The starting design was an antibody Fv modelled against a largely helical face of the ribonuclease VapC.

Target: MSGFLIDTNVVSETRKRNASPAAMDYLSRLESEHTYISVLTLGELRRGVVAKQATDKIMAAEFQSWLDDIEREYVGRTLTITAEIAHRWGEITSDRTRPVVDSLIAATAIVHGLTVVTRNVRDYQTLGIPVINPWN

Starting design: VH: EVQLLESGGGLEQPGGSLRLSCVVSGFIIRSHWMNWVRQAPGKGLEWVAIILGIFGSKYHADSVKGRFTISRDDSKNTLFLQMNNLRAEDTAVYYCTTLITTDSGEFEDFWGQGTLVTVSS VL: DIVMTQSPLSLPVSPGEPASISCRSTQSLEYDDYNNLDWYLQKPGQSPQLLIYLASNRASGVPDRFSGSGSGTYFTLKISRVEAEDFGVYYCVQSLYLPYTFGQGTKLEIK

Folding the sequences together gives this model.
Amino acid sequence: MSGFLIDTNVVSETRKRNASPAAMDYLSRLESEHTYISVLTLGELRRGVVAKQATDKIMAAEFQSWLDDIEREYVGRTLTITAEIAHRWGEITSDRTRPVVDSLIAATAIVHGLTVVTRNVRDYQTLGIPVINPWN
Amino acid sequence: EVQLLESGGGLEQPGGSLRLSCVVSGFIIRSHWMNWVRQAPGKGLEWVAIILGIFGSKYHADSVKGRFTISRDDSKNTLFLQMNNLRAEDTAVYYCTTLITTDSGEFEDFWGQGTLVTVSS
Amino acid sequence: DIVMTQSPLSLPVSPGEPASISCRSTQSLEYDDYNNLDWYLQKPGQSPQLLIYLASNRASGVPDRFSGSGSGTYFTLKISRVEAEDFGVYYCVQSLYLPYTFGQGTKLEIK
């Protein structure tokens, strides 16, 4: 079964008033039941919320509320890091040091047979998985 | 051609309920932020609620929070405003509105014609 | 809520003359190098229409006699030469912090 793993940068784009029309159009055509996020995406978004608290508490609260909505929307479609994914990660990163979060997302996509949807195709090009840049 | 058509306004008593609809043609509402904005007779504009695209996060003005709920039906390309526990100060023309980015990268806004809600004893 | 204060509230002008409207916010509207202040015009009997977004960008189809400027908490809309179709009520709105808030409006009217 085909499905899509939506990377953090794509999820973040949906919060922008001036979001890319191409990216939003691409996402609007996907059936929501076939889209997934990694638990690591929740972590990356939460890190952004915490970082914003130091400079703009109002925006941080809005960001957190939005993140809560994303988490609620993706109940049942948020993929955790399992032992199988960790083993796969070890295999695909054995050749050199790679960014940990991106390579764990790639391992998640491999184990679940998903296409990664991301702006940063280069982060995934050498990992042997299908990747789509919705900005194109 | 983009069209936004509001309906569902009318006369209601304080404490009553109304549901406003905005039927949209010419673009897919799921891919855009959709807003309700109101204008009391002879007064300025007041933002009421927004639903963000794709994932549908919802936000409401403090003056209506807990009483009004924005929602949408993507299969019918229709935006809604459920208005409960109406008050006299909710009397206004209600507009649905959005911004769309053109091919040249500029913003273009679209507004409906408005639907009148009157709340009086 | 962020309070948006417009000045003046009424602005009589003759066609062909310049006009200037100011808008002040109680908090900075600058975020990621953008100023989240928009300007709308509502002509009599019509829905509002966007003129300026992000402080200084003209919306699609808006004539170049309209210009926006400002940053932080203080913003200005200028009309270099008022035309007959420019009369109506001008609103600023901040689109950074929820709830979004409008200024009280400036009525541009024939002198």

H: and L: mark the binder's heavy and light chains, each numbered sequentially; target residues have no prefix. In CDR-H2, H:I54 and H:F55 lay against a patch including V11, T14, L27, I70 and Y74. Both chains surrounded the target loop carrying R17, while CDR-L3 reached D56, I58, M59 and E62.

All structures and outcomes here were computed, not measured. Each trial altered the best design so far, called the template.

## Trial 1: H:59, L:38

The swaps were Y to H at H:59, which grazed E62, S65, W66 and D69, and D to Y at L:38, which formed a salt bridge with R17. Predicted affinity fell far below the template's. No reliable pose emerged, though removing R17's charge partner is a plausible cause.

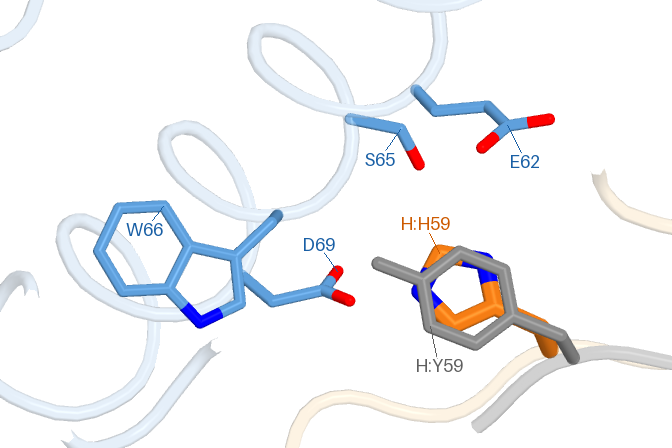
Y to H at H:59 near E62, S65, W66 and D69, with the old side chain gray, the new orange and target residues blue. Dashes in these pictures mark polar contacts in a single prediction; the text follows the consensus of the predictions, so the two can differ.

## Trial 2: H:30, H:31, H:99, L:54

This combined R to F at H:30, S to T at H:31, L to F at H:99 and L to P at L:54. The arginine had hydrogen-bonded to the S28 and L30 backbone, the serine touched M24, and both leucines bordered R17. With these swaps, the binder was expected to bind much worse. It could not be placed confidently, leaving the cause unclear.

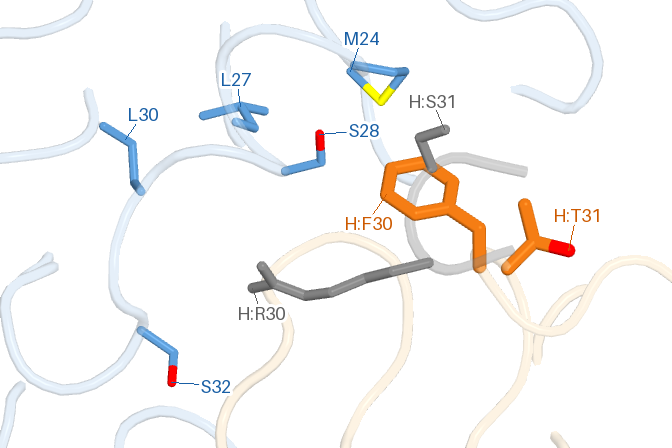
R to F at H:30 and S to T at H:31, near M24, S28 and L30.

## Trial 3: H:33, H:107

W to K at H:33 replaced a ring lying against R15, K16 and R17, and F to Y at H:107 altered one against N18. The prediction made the binder far worse at holding VapC. H:K33 bonded to the R15 backbone and H:Y107 met R17. Trading a broad ring for a positive charge beside three basic residues probably hurt.

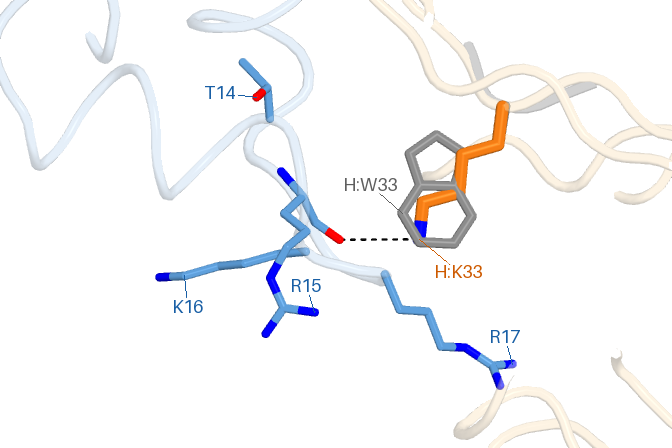
W to K at H:33, beside T14 through R17.

## Trial 4: H:101, L:36

Next came T to V at H:101, which touched P21, and N to Q at L:36, which had no consistent contact. Modelled binding improved, and this became the template. H:V101 covered N18 and P21, L:Q36 brushed R17, and H:W33 gained a hydrogen bond to the T14 backbone. Valine may suit the nonpolar proline ring, but neither swap was tested alone.

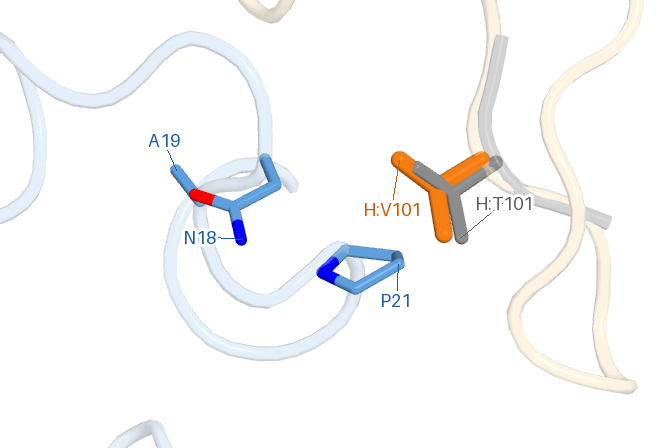
T to V at H:101, near N18, A19 and P21.

## Trial 5: H:57, H:101, L:54, L:97

The heavy chain took S to I at H:57, which bonded to D69, and V to A at H:101, against N18 and P21. The light chain took L to N at L:54, near R17, and Y to V at L:97, which bonded to D56 and covered I58 and M59. Computed affinity trailed the template's. H:I57 met D69 and I70, L:N54 bonded to R17, L:V97 touched E62, and H:A101 hardly reached P21. The gains apparently could not offset the lost contacts.

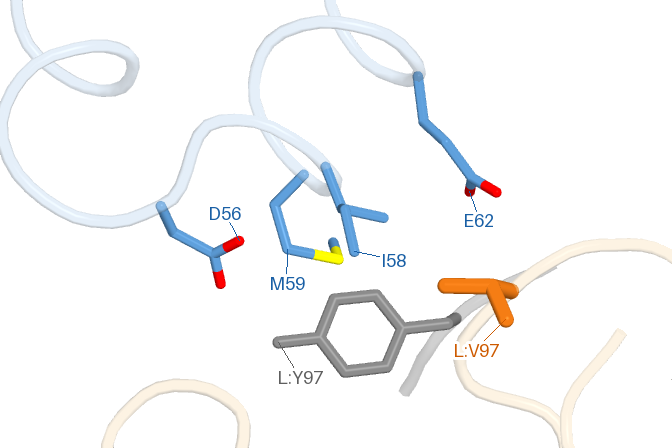
Y to V at L:97, near D56, I58, M59 and E62.

## Trial 6: L:31, L:98

Y to E at L:31, which skimmed K52, M59 and F63, accompanied L to P at L:98, whose backbone bonded to E62. Given both, the binder was expected to bind far worse. The pose changed, with L:E31 forming a salt bridge to K16. Proline lacks an amide hydrogen, which may explain the loss of the E62 bond.

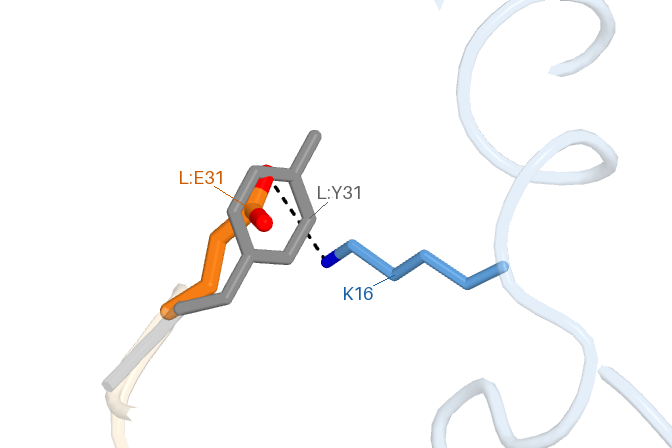
Y to E at L:31 near K16, with the old binder superimposed on the new pose.

## Trial 7: H:30, H:52, L:31, L:97

The swaps were R to G at H:30, L to W at H:52, Y to R at L:31 and Y to L at L:97. H:R30 had bonded to the L27, S28 and L30 backbone and L:Y97 to D56, while H:L52 grazed W66 and L:Y31 grazed M59. According to the prediction, the binder held VapC far less well. No dependable pose resulted; removing two hydrogen-bonding side chains may have contributed.

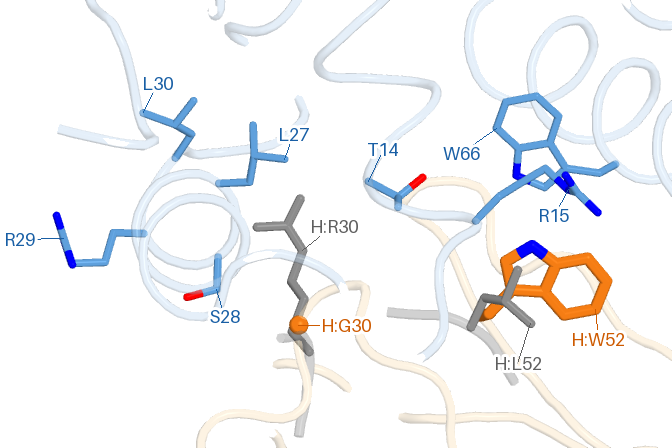
R to G at H:30 and L to W at H:52, overlaid on the earlier pose near R15, S28 and W66.

## Trial 8: H:59, L:96

This paired Y to S at H:59, lightly touching E62 and W66, with L to F at L:96, resting on M59. Modelled binding weakened sharply. H:S59 made no lasting contact, L:F96 only skimmed the target, and H:I54 lost M24 and S28, suggesting that the size changes disturbed packing further away.

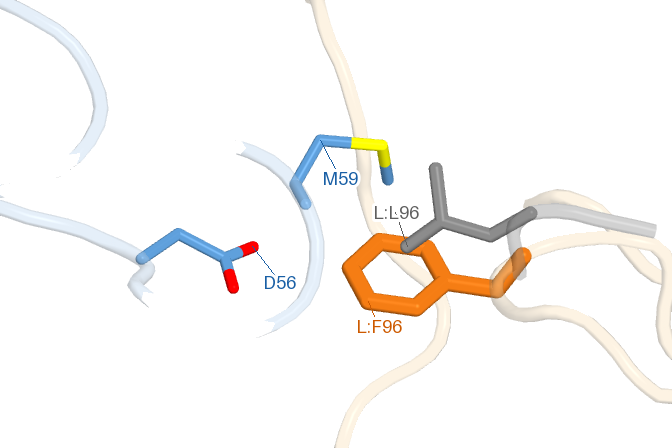
L to F at L:96, near D56 and M59.

## Trial 9: H:30, L:97

R to I at H:30 and Y to Q at L:97 replaced the side chains bonded to the backbone around S28 and to D56, respectively. Predicted affinity lagged far behind the template's. The pose was too uncertain to interpret, although isoleucine cannot reproduce arginine's side-chain hydrogen bonds.

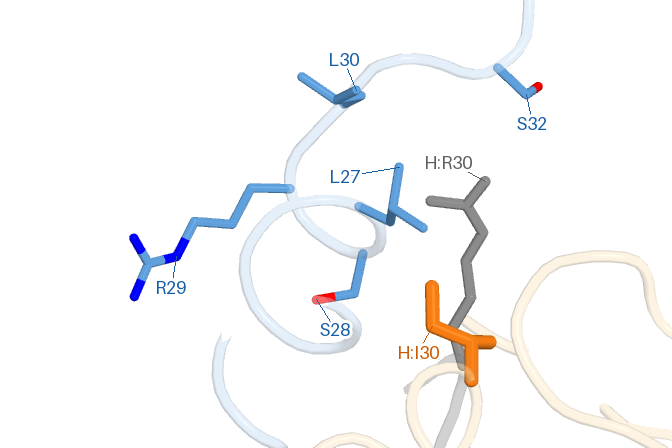
R to I at H:30, near L27, S28 and L30.

## Trial 10: H:52, H:58

The swaps were L to Y at H:52 and K to H at H:58, which had brushed W66 and D69, respectively. The resulting binder was expected to bind worse. H:Y52 settled against R15 and W66 while H:H58 stayed peripheral, but bonds to the T14 and L27 backbone disappeared. The larger ring may have displaced its neighbours.

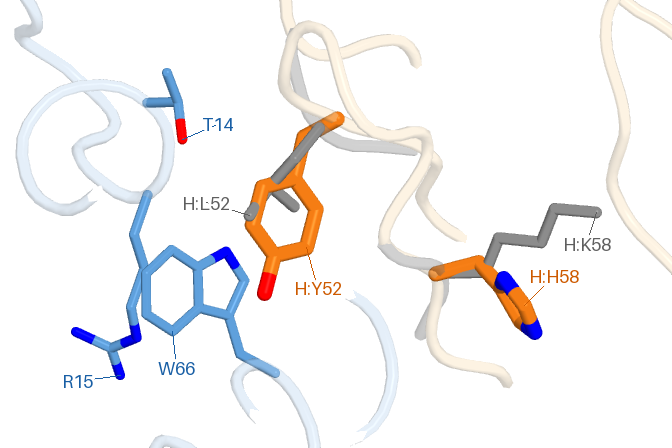
L to Y at H:52 and K to H at H:58, with T14, R15 and W66.

## Trial 11: H:55, L:98

F to Y at H:55, nestled among V11, T14, I70 and Y74, came with L to F at L:98, against E62. The prediction made the binder better at holding VapC, and both swaps entered the template. H:Y55 kept its packing, reached E73 and hydrogen-bonded to Y74, while L:F98 retained the backbone bond to E62. The added hydroxyl is a plausible reason, though it was not isolated.

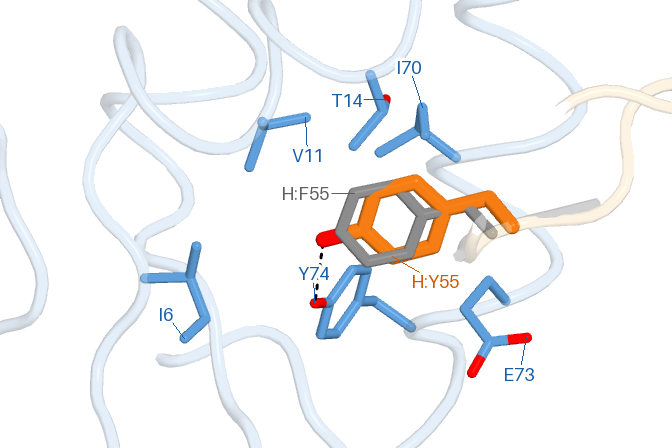
F to Y at H:55, among V11, T14, I70, E73 and Y74.

## Trial 12: L:95, L:97

This tried S to Y at L:95 and Y to W at L:97, the hydrogen-bond partners of R17 and D56. Computed binding weakened. L:Y95 still touched R17 and L:W97 met R15, M59 and E62, but both bonds vanished, as did those from L:Q36 to R17 and L:F98 to E62. The extra bulk probably crowded CDR-L3.

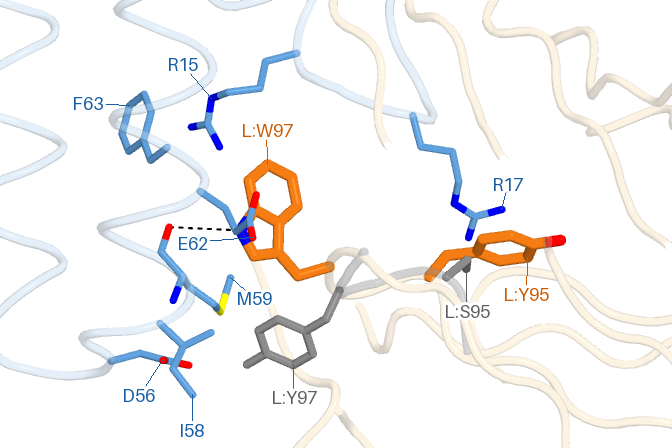
S to Y at L:95 and Y to W at L:97, near R15, R17, D56 and E62.

## Trial 13: H:33, H:107, L:95, L:97

The heavy chain took W to H at H:33, spanning T14 to R17, and F to W at H:107, against N18. The light chain took S to G at L:95, bonded to R17, and Y to H at L:97, bonded to D56. Predicted affinity exceeded the template's, so all four were carried forward. H:H33 bonded to the K16 backbone, H:W107 covered R17 and N18, and L:H97 preserved the D56 bond. L:G95 hardly touched R17, so the new tryptophan may have compensated.

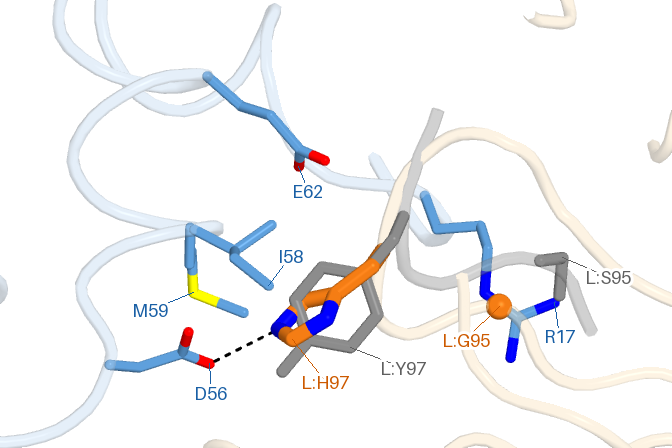
S to G at L:95 and Y to H at L:97, near R17, D56 and I58.

## Trial 14: H:28, L:98

I to Y at H:28, grazing D25, S28 and R29, accompanied F to H at L:98, against E62. The binder was expected to bind about as well, and the template stayed. H:Y28 made no consistent contact. L:H98 kept the backbone bond to E62 and added another hydrogen bond, perhaps worth little in competition with water.

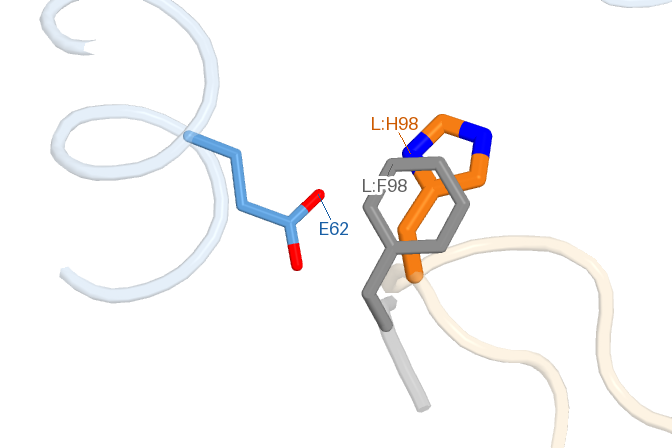
F to H at L:98, beside E62.

## Trial 15: H:30, H:59, H:99, H:101

R to N at H:30 and Y to H at H:59 replaced residues bonded to the S28 and E62 backbone. With them came L to F at H:99, near R17, and V to L at H:101, on P21. The prediction gave the binder a poorer hold. Both bonds were lost, a likely cause since H:F99 and H:L101 made much the same contacts as before.

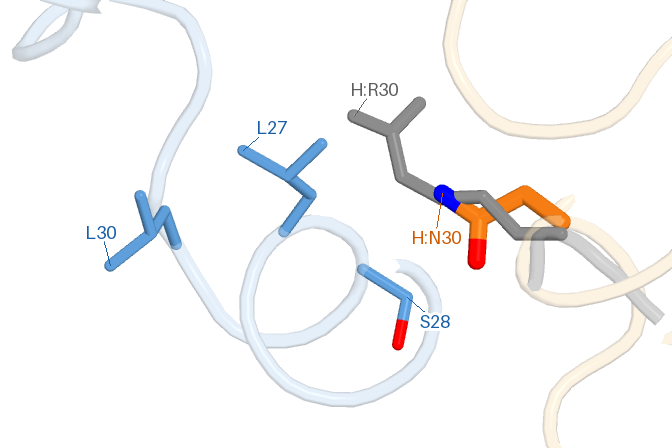
R to N at H:30, near L27, S28 and L30.

## Trial 16: H:30, H:33, H:101, L:31

R to L at H:30 and H to E at H:33 replaced residues bonded to the S28 and K16 backbone. Alongside were V to H at H:101, on P21, and Y to L at L:31, bonded to R15. Modelled binding declined. H:H101 gained N18 and a bond to the A19 backbone, apparently too little to replace the bonds lost at the other positions.

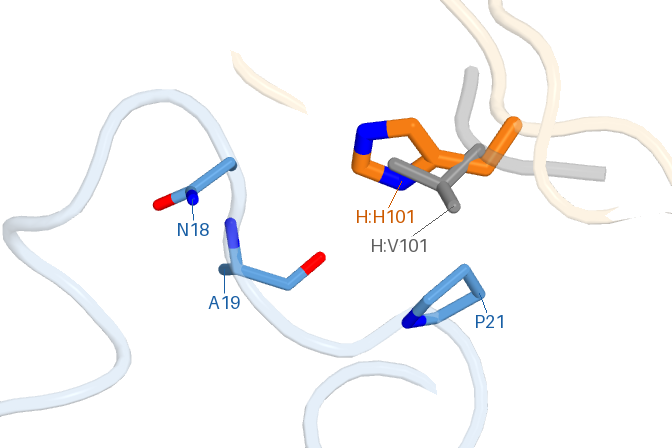
V to H at H:101, near N18, A19 and P21.

## The final design and what VapC wants

The best design came from trial 13, with predicted binding far better than the start's.

Final design: VH: EVQLLESGGGLEQPGGSLRLSCVVSGFIIRSHHMNWVRQAPGKGLEWVAIILGIYGSKYHADSVKGRFTISRDDSKNTLFLQMNNLRAEDTAVYYCTTLIVTDSGEWEDFWGQGTLVTVSS VL: DIVMTQSPLSLPVSPGEPASISCRSTQSLEYDDYNQLDWYLQKPGQSPQLLIYLASNRASGVPDRFSGSGSGTYFTLKISRVEAEDFGVYYCVQGLHFPYTFGQGTKLEIK

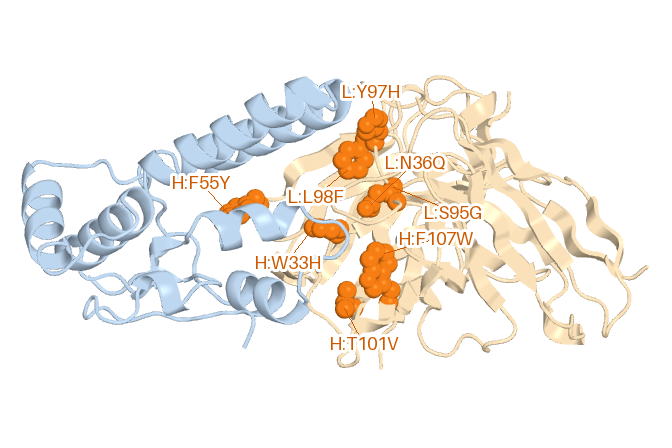
The final complex, with target pale blue, binder pale orange and side chains that differ from the start as orange spheres.

The predictions favor hydrophobic packing from H:I54 and an aromatic at H:55, where tyrosine can also bond to Y74. Around the R15 to P21 stretch, they favor acidic L:D38 and polar L:Q36 facing R17, a broad ring at H:107, histidine or tryptophan at H:33, and compact, nonpolar valine at H:101. They also favor keeping the hydrogen bonds from H:R30 to the S28 backbone, H:S57 to D69, tyrosine or histidine at L:97 to D56, and H:Y59 and the L:98 backbone to E62.

They argue against lysine or glutamate at H:33, proline at L:98, and extra bulk at H:52 or L:95 through L:97. Because every trial combined swaps, these preferences remain inferences. Some hydrogen bonds were expendable, but new packing often failed to make up for losing them.